Q: The target is a polymerase beta nucleotidyltransferase domain-containing protein from Pseudomonadota, and the binder is a nanobody.

Target sequence: MQRIDPRDREEIVRILAPLAQRHQAIVYLFGSRARGDARRTSDIDLAVRAAMPIPADTLAEAKQALEDSRVPFRVDLVDYETAASELRQAIDAEGVAWIG

Starting nanobody: QLQLVETGGGLVKPGGSLRLSCVVSGFTIDRLAIAWVRQAPGKELEWVSSISVEDGSTYYEDSVKGRFTISTDNAKNTLYLQMSSLKPEDTAVYYCARAFLSSYDDISSMSHWGQGTQVTVSS

Here is the predicted structure of the unmutated complex.
Amino acid sequence: MQRIDPRDREEIVRILAPLAQRHQAIVYLFGSRARGDARRTSDIDLAVRAAMPIPADTLAEAKQALEDSRVPFRVDLVDYETAASELRQAIDAEGVAWIG
Amino acid sequence: QLQLVETGGGLVKPGGSLRLSCVVSGFTIDRLAIAWVRQAPGKELEWVSSISVEDGSTYYEDSVKGRFTISTDNAKNTLYLQMSSLKPEDTAVYYCARAFLSSYDDISSMSHWGQGTQVTVSS
């Protein structure tokens, strides 16, 4: 069963690839869609992980680009390095690399 | 770029009917979620109705259930709100906005708002 429509994944990857390349970051899918227990309308949870936190304005621009995209689901994008330990544990346990 | 334009507002007597249109450009609507939101004079924005166009699921605020019907014509890239049994309290500016499926009734998450169309229900 496809958890994420390939068209949506492709659009997300297109939007985030420049950020990932510039910061040498890995982008993970995590949360209910990574676990396979998502409702049809669930958010898409993404984490970006680099050696250093992504600059706040760069992260905000990426979030805005995702909101302006054709993707019909809300995309939550978090920075792994600034995330709380519970969230990092979830990403570590269930994250699926989409970029990097 | 995604743009939404509302039309079809006007003056109508209580008990009357009116159909609003939201013409969408920039994206085809077939996978979008789109909402109607209204603002009565001196009031905050109030969510009215949403549709998930791909699967046809529709959602309504309680006070309009049974009176309002949201629908689409994908060939015209247009969303409609058919309003019936109109009441003076339905008087408002009606907006359409791009919504997300996970938050179809959350006004703070909506984007690409149209400019609105005035509906006035008065004797």

Where on the target does the nanobody sit?

A: The site combines helical residues (R7, D8, Q64, E67, D68) with loop residues (D5, R40, T41, D43 and the stretch from S69 to R74). It is rich in charges, with a hydrophobic patch at P72 and F73. All structures and binding outcomes here are computed, not measured. Numbering runs sequentially along each chain and follows no antibody scheme.

Q: Call the best design so far the parent, beginning with the starting nanobody. What does the mutation R31→Y in its CDR1 do?

A: This mutant is expected to be a weaker binder. The parent's R31 forms salt bridges with target D5 and D8 and lies against P72 and the like-charged R7. Tyrosine has no charge to offer those aspartates, which may be the problem, though the mutant cannot be placed reliably on the target.

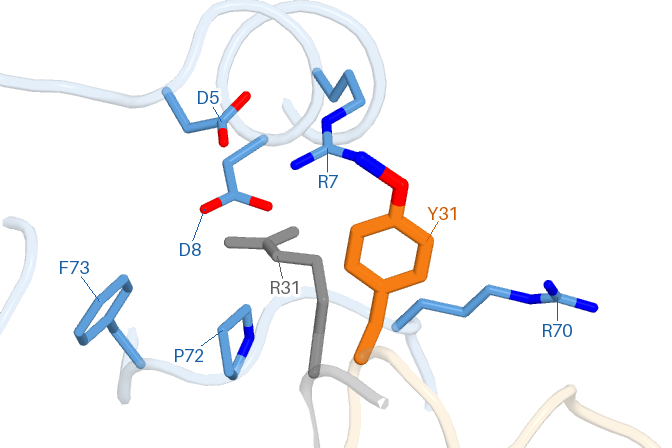
R31→Y near target D5, R7, D8 and P72, with the old side chain gray, the new one orange and target residues blue. Here and below, any dashes link polar atoms that lie close in one sampled model; the text goes by what most predictions agree on, which may be fewer bonds.

Q: How about L101→F, in CDR3?

A: Predicted binding is about the same, so the parent keeps its leucine. L101 rests on target T41 and F73. Phenylalanine retains those contacts, reaches P72 and adds a backbone-to-backbone hydrogen bond with it, yet the extra contact brings no clear advantage.

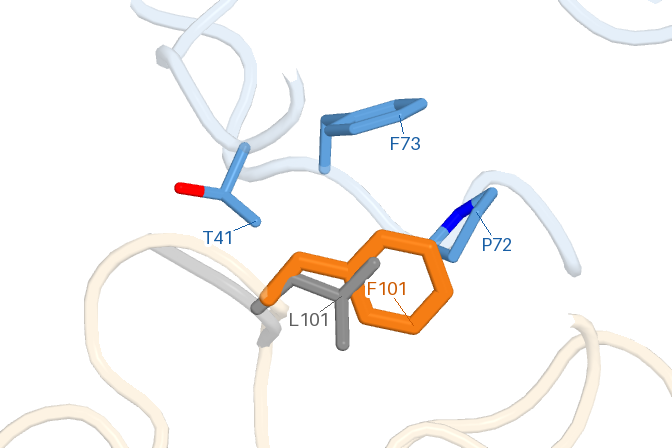
L101→F beside target T41, P72 and F73.

Q: What if F100→I and L101→V are made together in CDR3?

A: The result is expected to be a weaker binder. The parent's F100 lies across target E67, P72, F73 and R74, while L101 covers T41 and F73. Smaller, beta-branched side chains probably fill that space less well, but no dependable pose emerges, and neither mutation can be blamed individually.

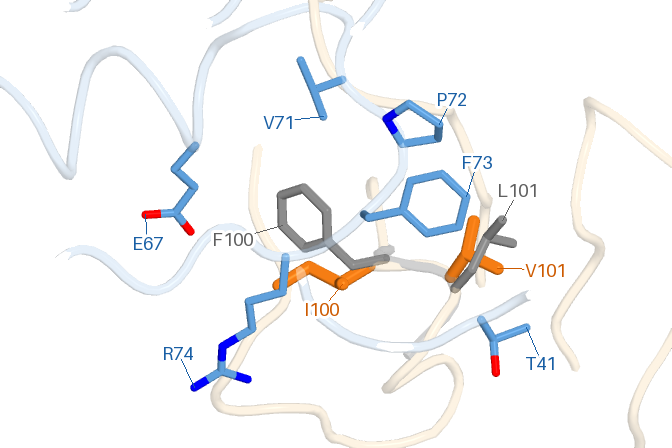
F100→I and L101→V, overlaid on the parent's pose, with target T41, E67, P72, F73 and R74.

Q: And R31→M in CDR1 with S102→Y in CDR3?

A: A weaker binder is expected, with an uncertain position on the target. Methionine cannot reproduce R31's salt bridges to target D5 and D8. The parent's S102 hydrogen-bonds to target D43 and, backbone to backbone, to T41, an arrangement that a bulky tyrosine could crowd. Either mutation, or both, may be responsible.

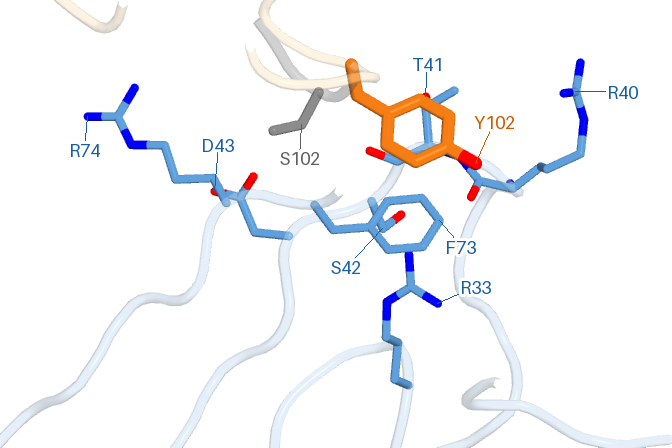
S102→Y, overlaid on the parent's pose, near target R40, T41, D43 and R74.

Q: How does R31→W fare on its own?

A: It is expected to be a weaker binder than the parent. Tryptophan could in principle cover target P72, but the prediction settles on no trustworthy arrangement. Like tyrosine and methionine, it removes the positive charge facing target D5 and D8, which suggests that hydrophobic bulk cannot replace that charge.

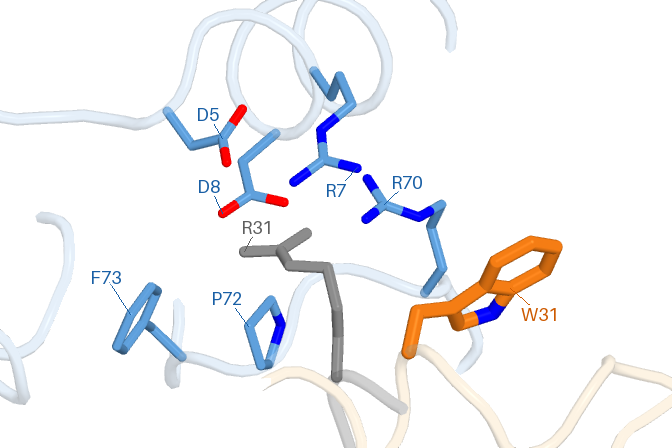
R31→W with target D5, R7, D8 and P72.

Q: What happens with R98→Y, at the start of CDR3?

A: That mutant is expected to be a weaker binder. The parent's R98 hydrogen-bonds to the target backbone at E67, S69 and V71. Arginine's guanidinium group can donate to several carbonyls at once, which a tyrosine hydroxyl cannot match. That is a plausible cause, although the new contacts are unresolved.

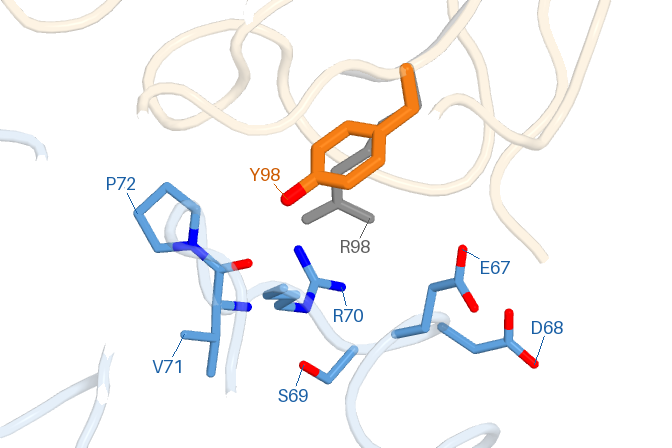
R98→Y, superimposed on the parent's pose, along target E67 to P72.

Q: And R98→L at the same position?

A: Leucine is also expected to give a weaker binder, with no reliable pose. Its side chain is shorter and cannot hydrogen-bond to the target backbone. With both an aromatic and an aliphatic replacement falling behind, this position seems to depend on arginine's reach and polar tip.

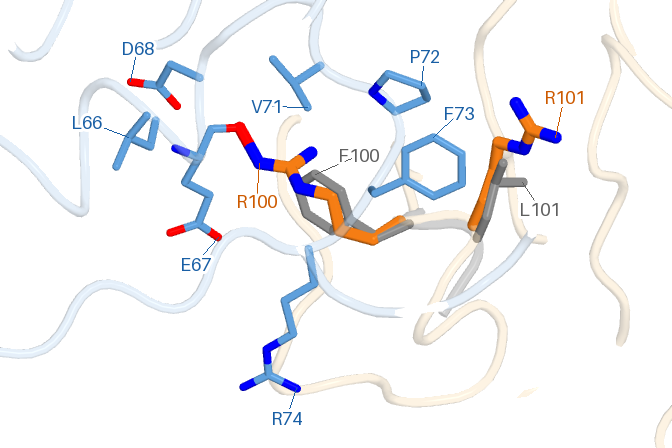
F100→R and L101→R with target E67, P72, F73 and R74.

Q: The mutations F100→R and L101→R put neighbouring arginines in CDR3. What is their effect?

A: The pair is expected to make a weaker binder. The parent's F100 and L101 both rest on target F73. Arginine might pair with target E67, but it also brings charge to a hydrophobic patch and could repel target R74. These remain inferences, since the mutant's placement is unclear and the mutations come together.

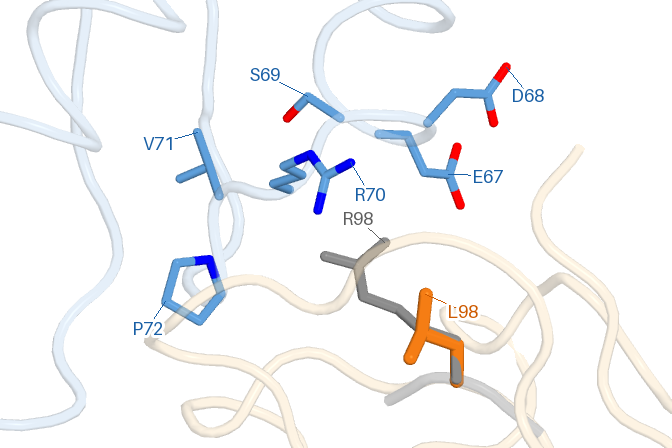
R98→L, superimposed on the parent's pose, along target E67 to P72.

Q: What does F100→Q do alone?

A: It is expected to yield a weaker binder, so changing this position is enough to matter. Glutamine puts a flexible polar amide where a flat ring meets target P72 and F73. Its own contacts cannot be assigned with confidence, but lost hydrophobic packing is a likely explanation.

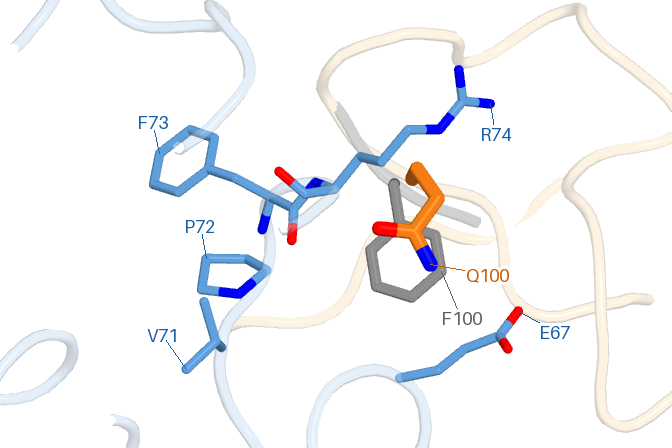
F100→Q facing target E67, P72, F73 and R74.

Q: How does F100→M compare with the parent?

A: This too is expected to be a weaker binder, without a well-defined pose. Methionine is hydrophobic, so that property alone appears insufficient. The broad, rigid face of phenylalanine probably fits across target E67, P72, F73 and R74 better than a slender chain does.

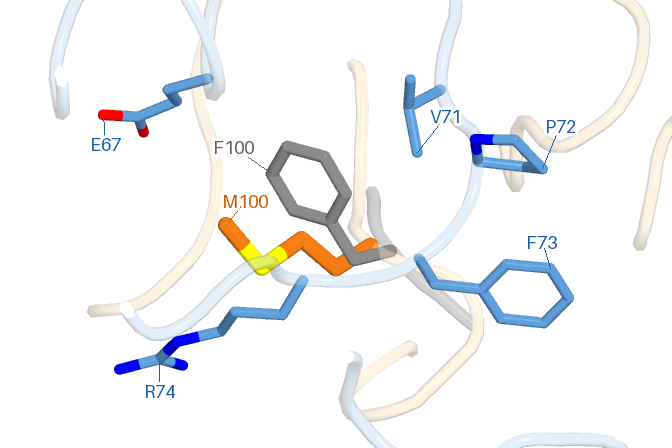
F100→M, placed on the parent's pose, with target E67, P72, F73 and R74.

Q: What about S102→V in CDR3?

A: The prediction is for a weaker binder. Valine lacks the hydroxyl that lets serine hydrogen-bond to target D43, and its branching may disturb the backbone pairing with target T41. The mutant's geometry is uncertain, but a small polar residue appears to suit this spot.

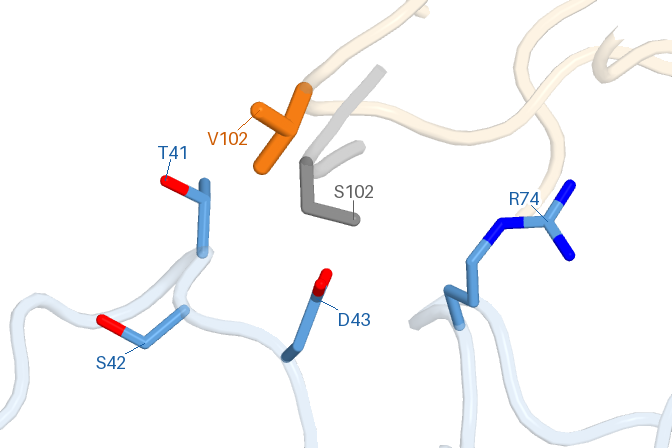
S102→V near target T41, S42, D43 and R74.

Q: And its neighbour, S103→N?

A: The mutant is expected to bind about as well as the parent, which stays unchanged. S103 only grazes target R74, and asparagine makes no lasting contact with the target. There seems to be little at stake in this swap.

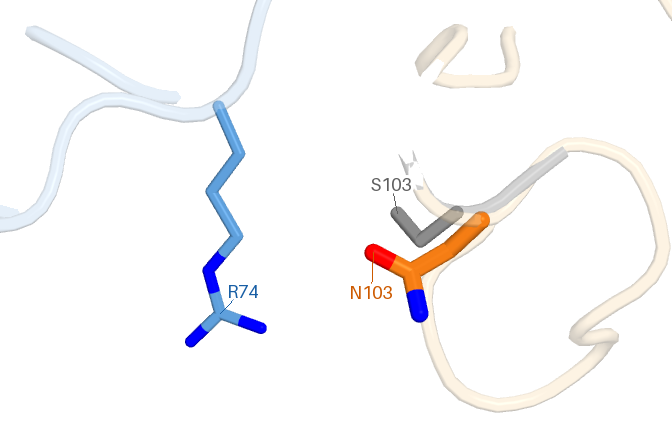
S103→N with target R74.

Q: What comes of L101→Y in CDR3?

A: It is expected to be a stronger binder and becomes the parent. Tyrosine keeps leucine's contacts with target T41 and F73, extends onto P72 and makes a backbone hydrogen bond with it. Phenylalanine makes the same contacts without a gain, so they do not explain the difference. The hydroxyl may suit the polar surroundings, though no specific partner is evident.

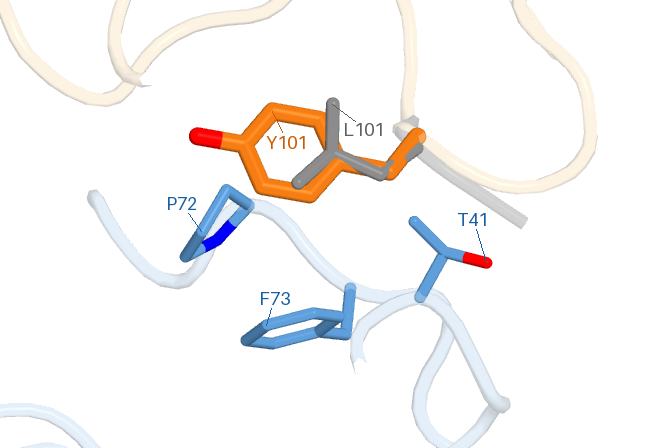
L101→Y beside target T41, P72 and F73.

Q: With Y101 in place, what does S52→D in CDR2 do?

A: A stronger binder is expected, and D52 is carried forward. Serine has no persistent target contact, whereas aspartate forms a salt bridge with target R40, and binder E54 now leans on that arginine too. The salt bridge from R31 to target D5 and the backbone bond from Y101 to target P72 are lost, so engaging R40 apparently outweighs them.

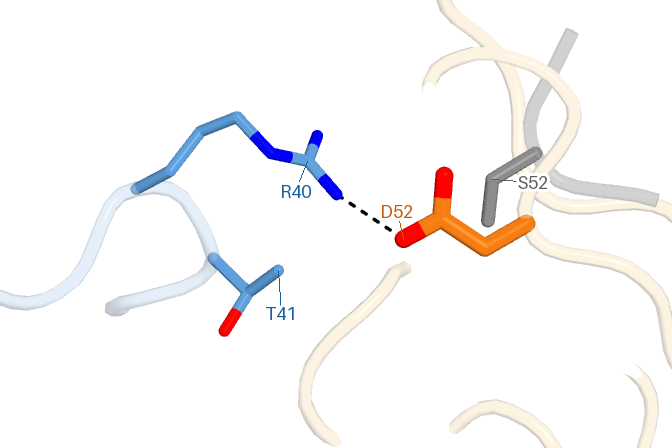
S52→D next to target R40 and T41.

Q: How does this parent respond to R31→K in CDR1 plus F100→N in CDR3?

A: The mutant is expected to be a far weaker binder, and its position on the target is unresolved. Lysine keeps the charge that R31 presents to target D8, though with a different shape. Asparagine removes the ring covering target P72 and F73. Earlier F100 mutants make that loss a suspect, but lysine's share cannot be separated out.

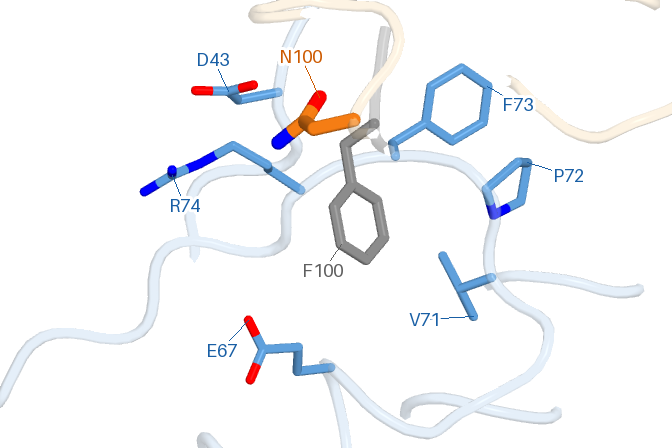
F100→N, overlaid on the parent's pose, with target E67, P72, F73 and R74.

Q: What about I34→M in CDR1 together with S111→R in CDR3?

A: This is expected to be a stronger binder, and both mutations enter the parent. S111 simply touches target E67, while arginine forms a salt bridge with it. Binder L32 also comes to rest on target P72. Position 34 has no stable target contact before or after, so the new charge pair is the more obvious explanation, but methionine could contribute indirectly.

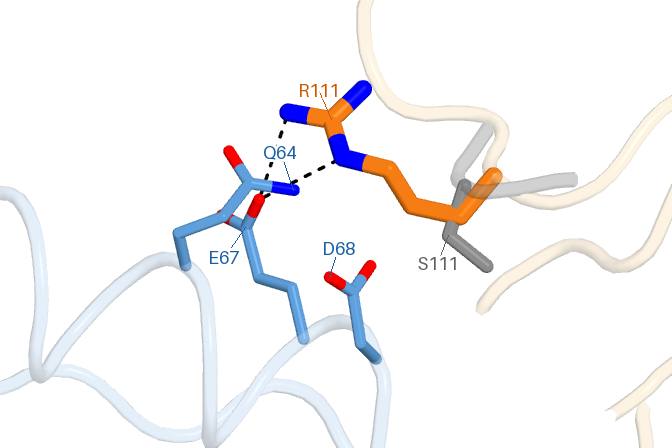
S111→R alongside target Q64, E67 and D68.

Q: And F27→E in CDR1 combined with Y101→K in CDR3?

A: A much weaker binder is expected. F27 lies against target S69 and R70, and glutamate keeps only R70. K101 still touches target T41 and F73, but gives up P72 and puts a positive charge near R40. Other contacts shift as well: binder F100 leaves target P72, and H112 leaves target D68. Lost packing and repulsion may both count, and neither mutation is isolated.

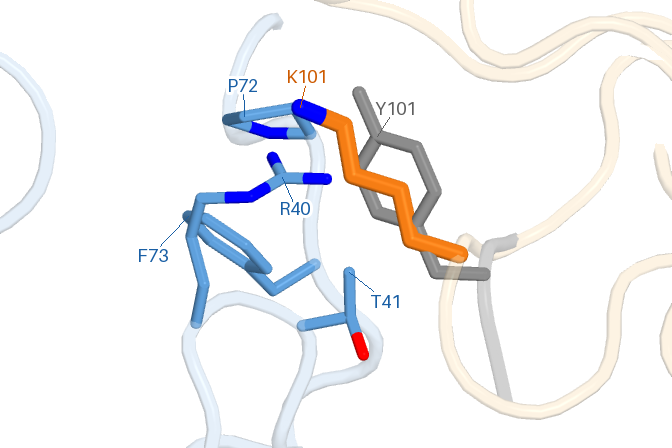
Y101→K with target R40, T41, P72 and F73.

Q: What is the outcome of F100→E?

A: It is expected to be a weaker binder. Glutamate keeps contact with target R74 but loses E67, P72 and F73. Binder S102 also loses its hydrogen bond to target D43, and R111 trades its salt bridge with target E67 for a hydrogen bond to that residue's backbone. The ring may therefore help position the rest of CDR3.

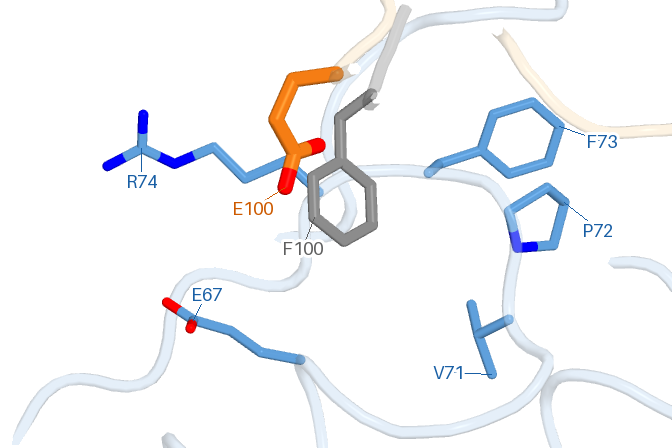
F100→E facing target E67, P72, F73 and R74.

Q: How about H112→N, at the end of CDR3?

A: Expected binding is essentially unchanged, and the parent keeps H112. Histidine rests on target D68, which asparagine only brushes, while binder R98 picks up a hydrogen bond to the backbone of target E67. These changes may offset each other or simply matter little.

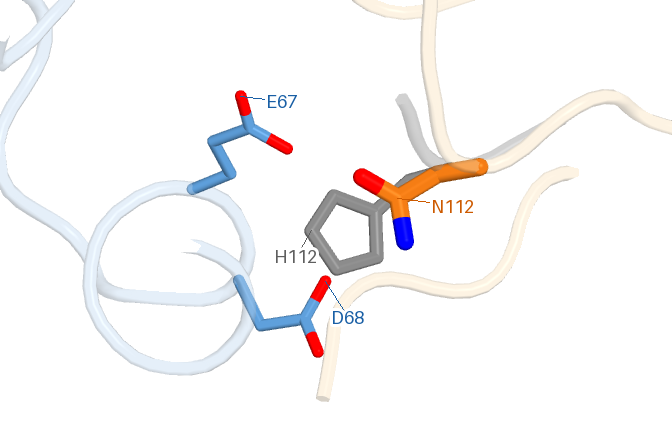
H112→N near target E67 and D68.

Q: Which design comes out best overall?

A: The one carrying I34→M, S52→D, L101→Y and S111→R. It is expected to be a far stronger binder than the starting nanobody, and its interface is predicted with confidence.

Final sequence: QLQLVETGGGLVKPGGSLRLSCVVSGFTIDRLAMAWVRQAPGKELEWVSSIDVEDGSTYYEDSVKGRFTISTDNAKNTLYLQMSSLKPEDTAVYYCARAFYSSYDDISSMRHWGQGTQVTVSS

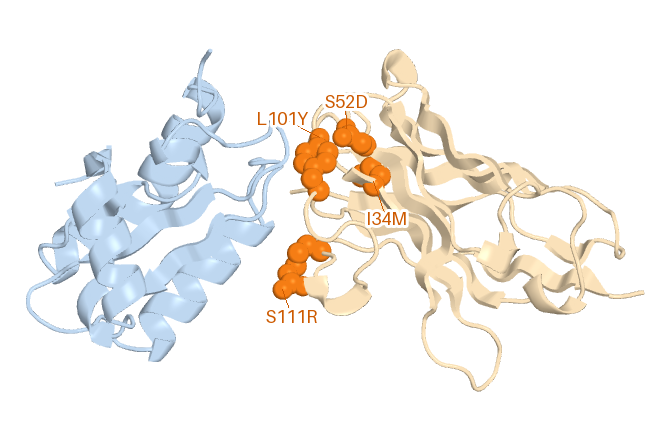
The final complex, with the target pale blue, the binder pale orange and side chains that differ from the start as orange spheres.

Q: What does this target want from a binder?

A: The predictions favor aromatic rings over target P72 and F73: phenylalanine at binder position 100 and tyrosine at 101. Beside them, they favor R98 for hydrogen bonds to the target backbone at S69 and V71, and a small, polar S102 for target D43. Binder F27 adds packing on target S69 and R70, though its individual worth is unknown.

Around this core, the predictions favor complementary charges. Binder D52, E54 and D55 gather at target R40, R31 pairs with target D8, and R111 pairs with target E67. Binder positions 103 and 112 look more forgiving, at least toward asparagine.

They weigh against uncharged replacements for R31 or R98, a larger or hydrophobic residue at 102 and, less certainly, a positive charge at 101 near target R40. Most consistently, they weigh against giving up the ring of F100, whether for a polar, a charged or an aliphatic side chain.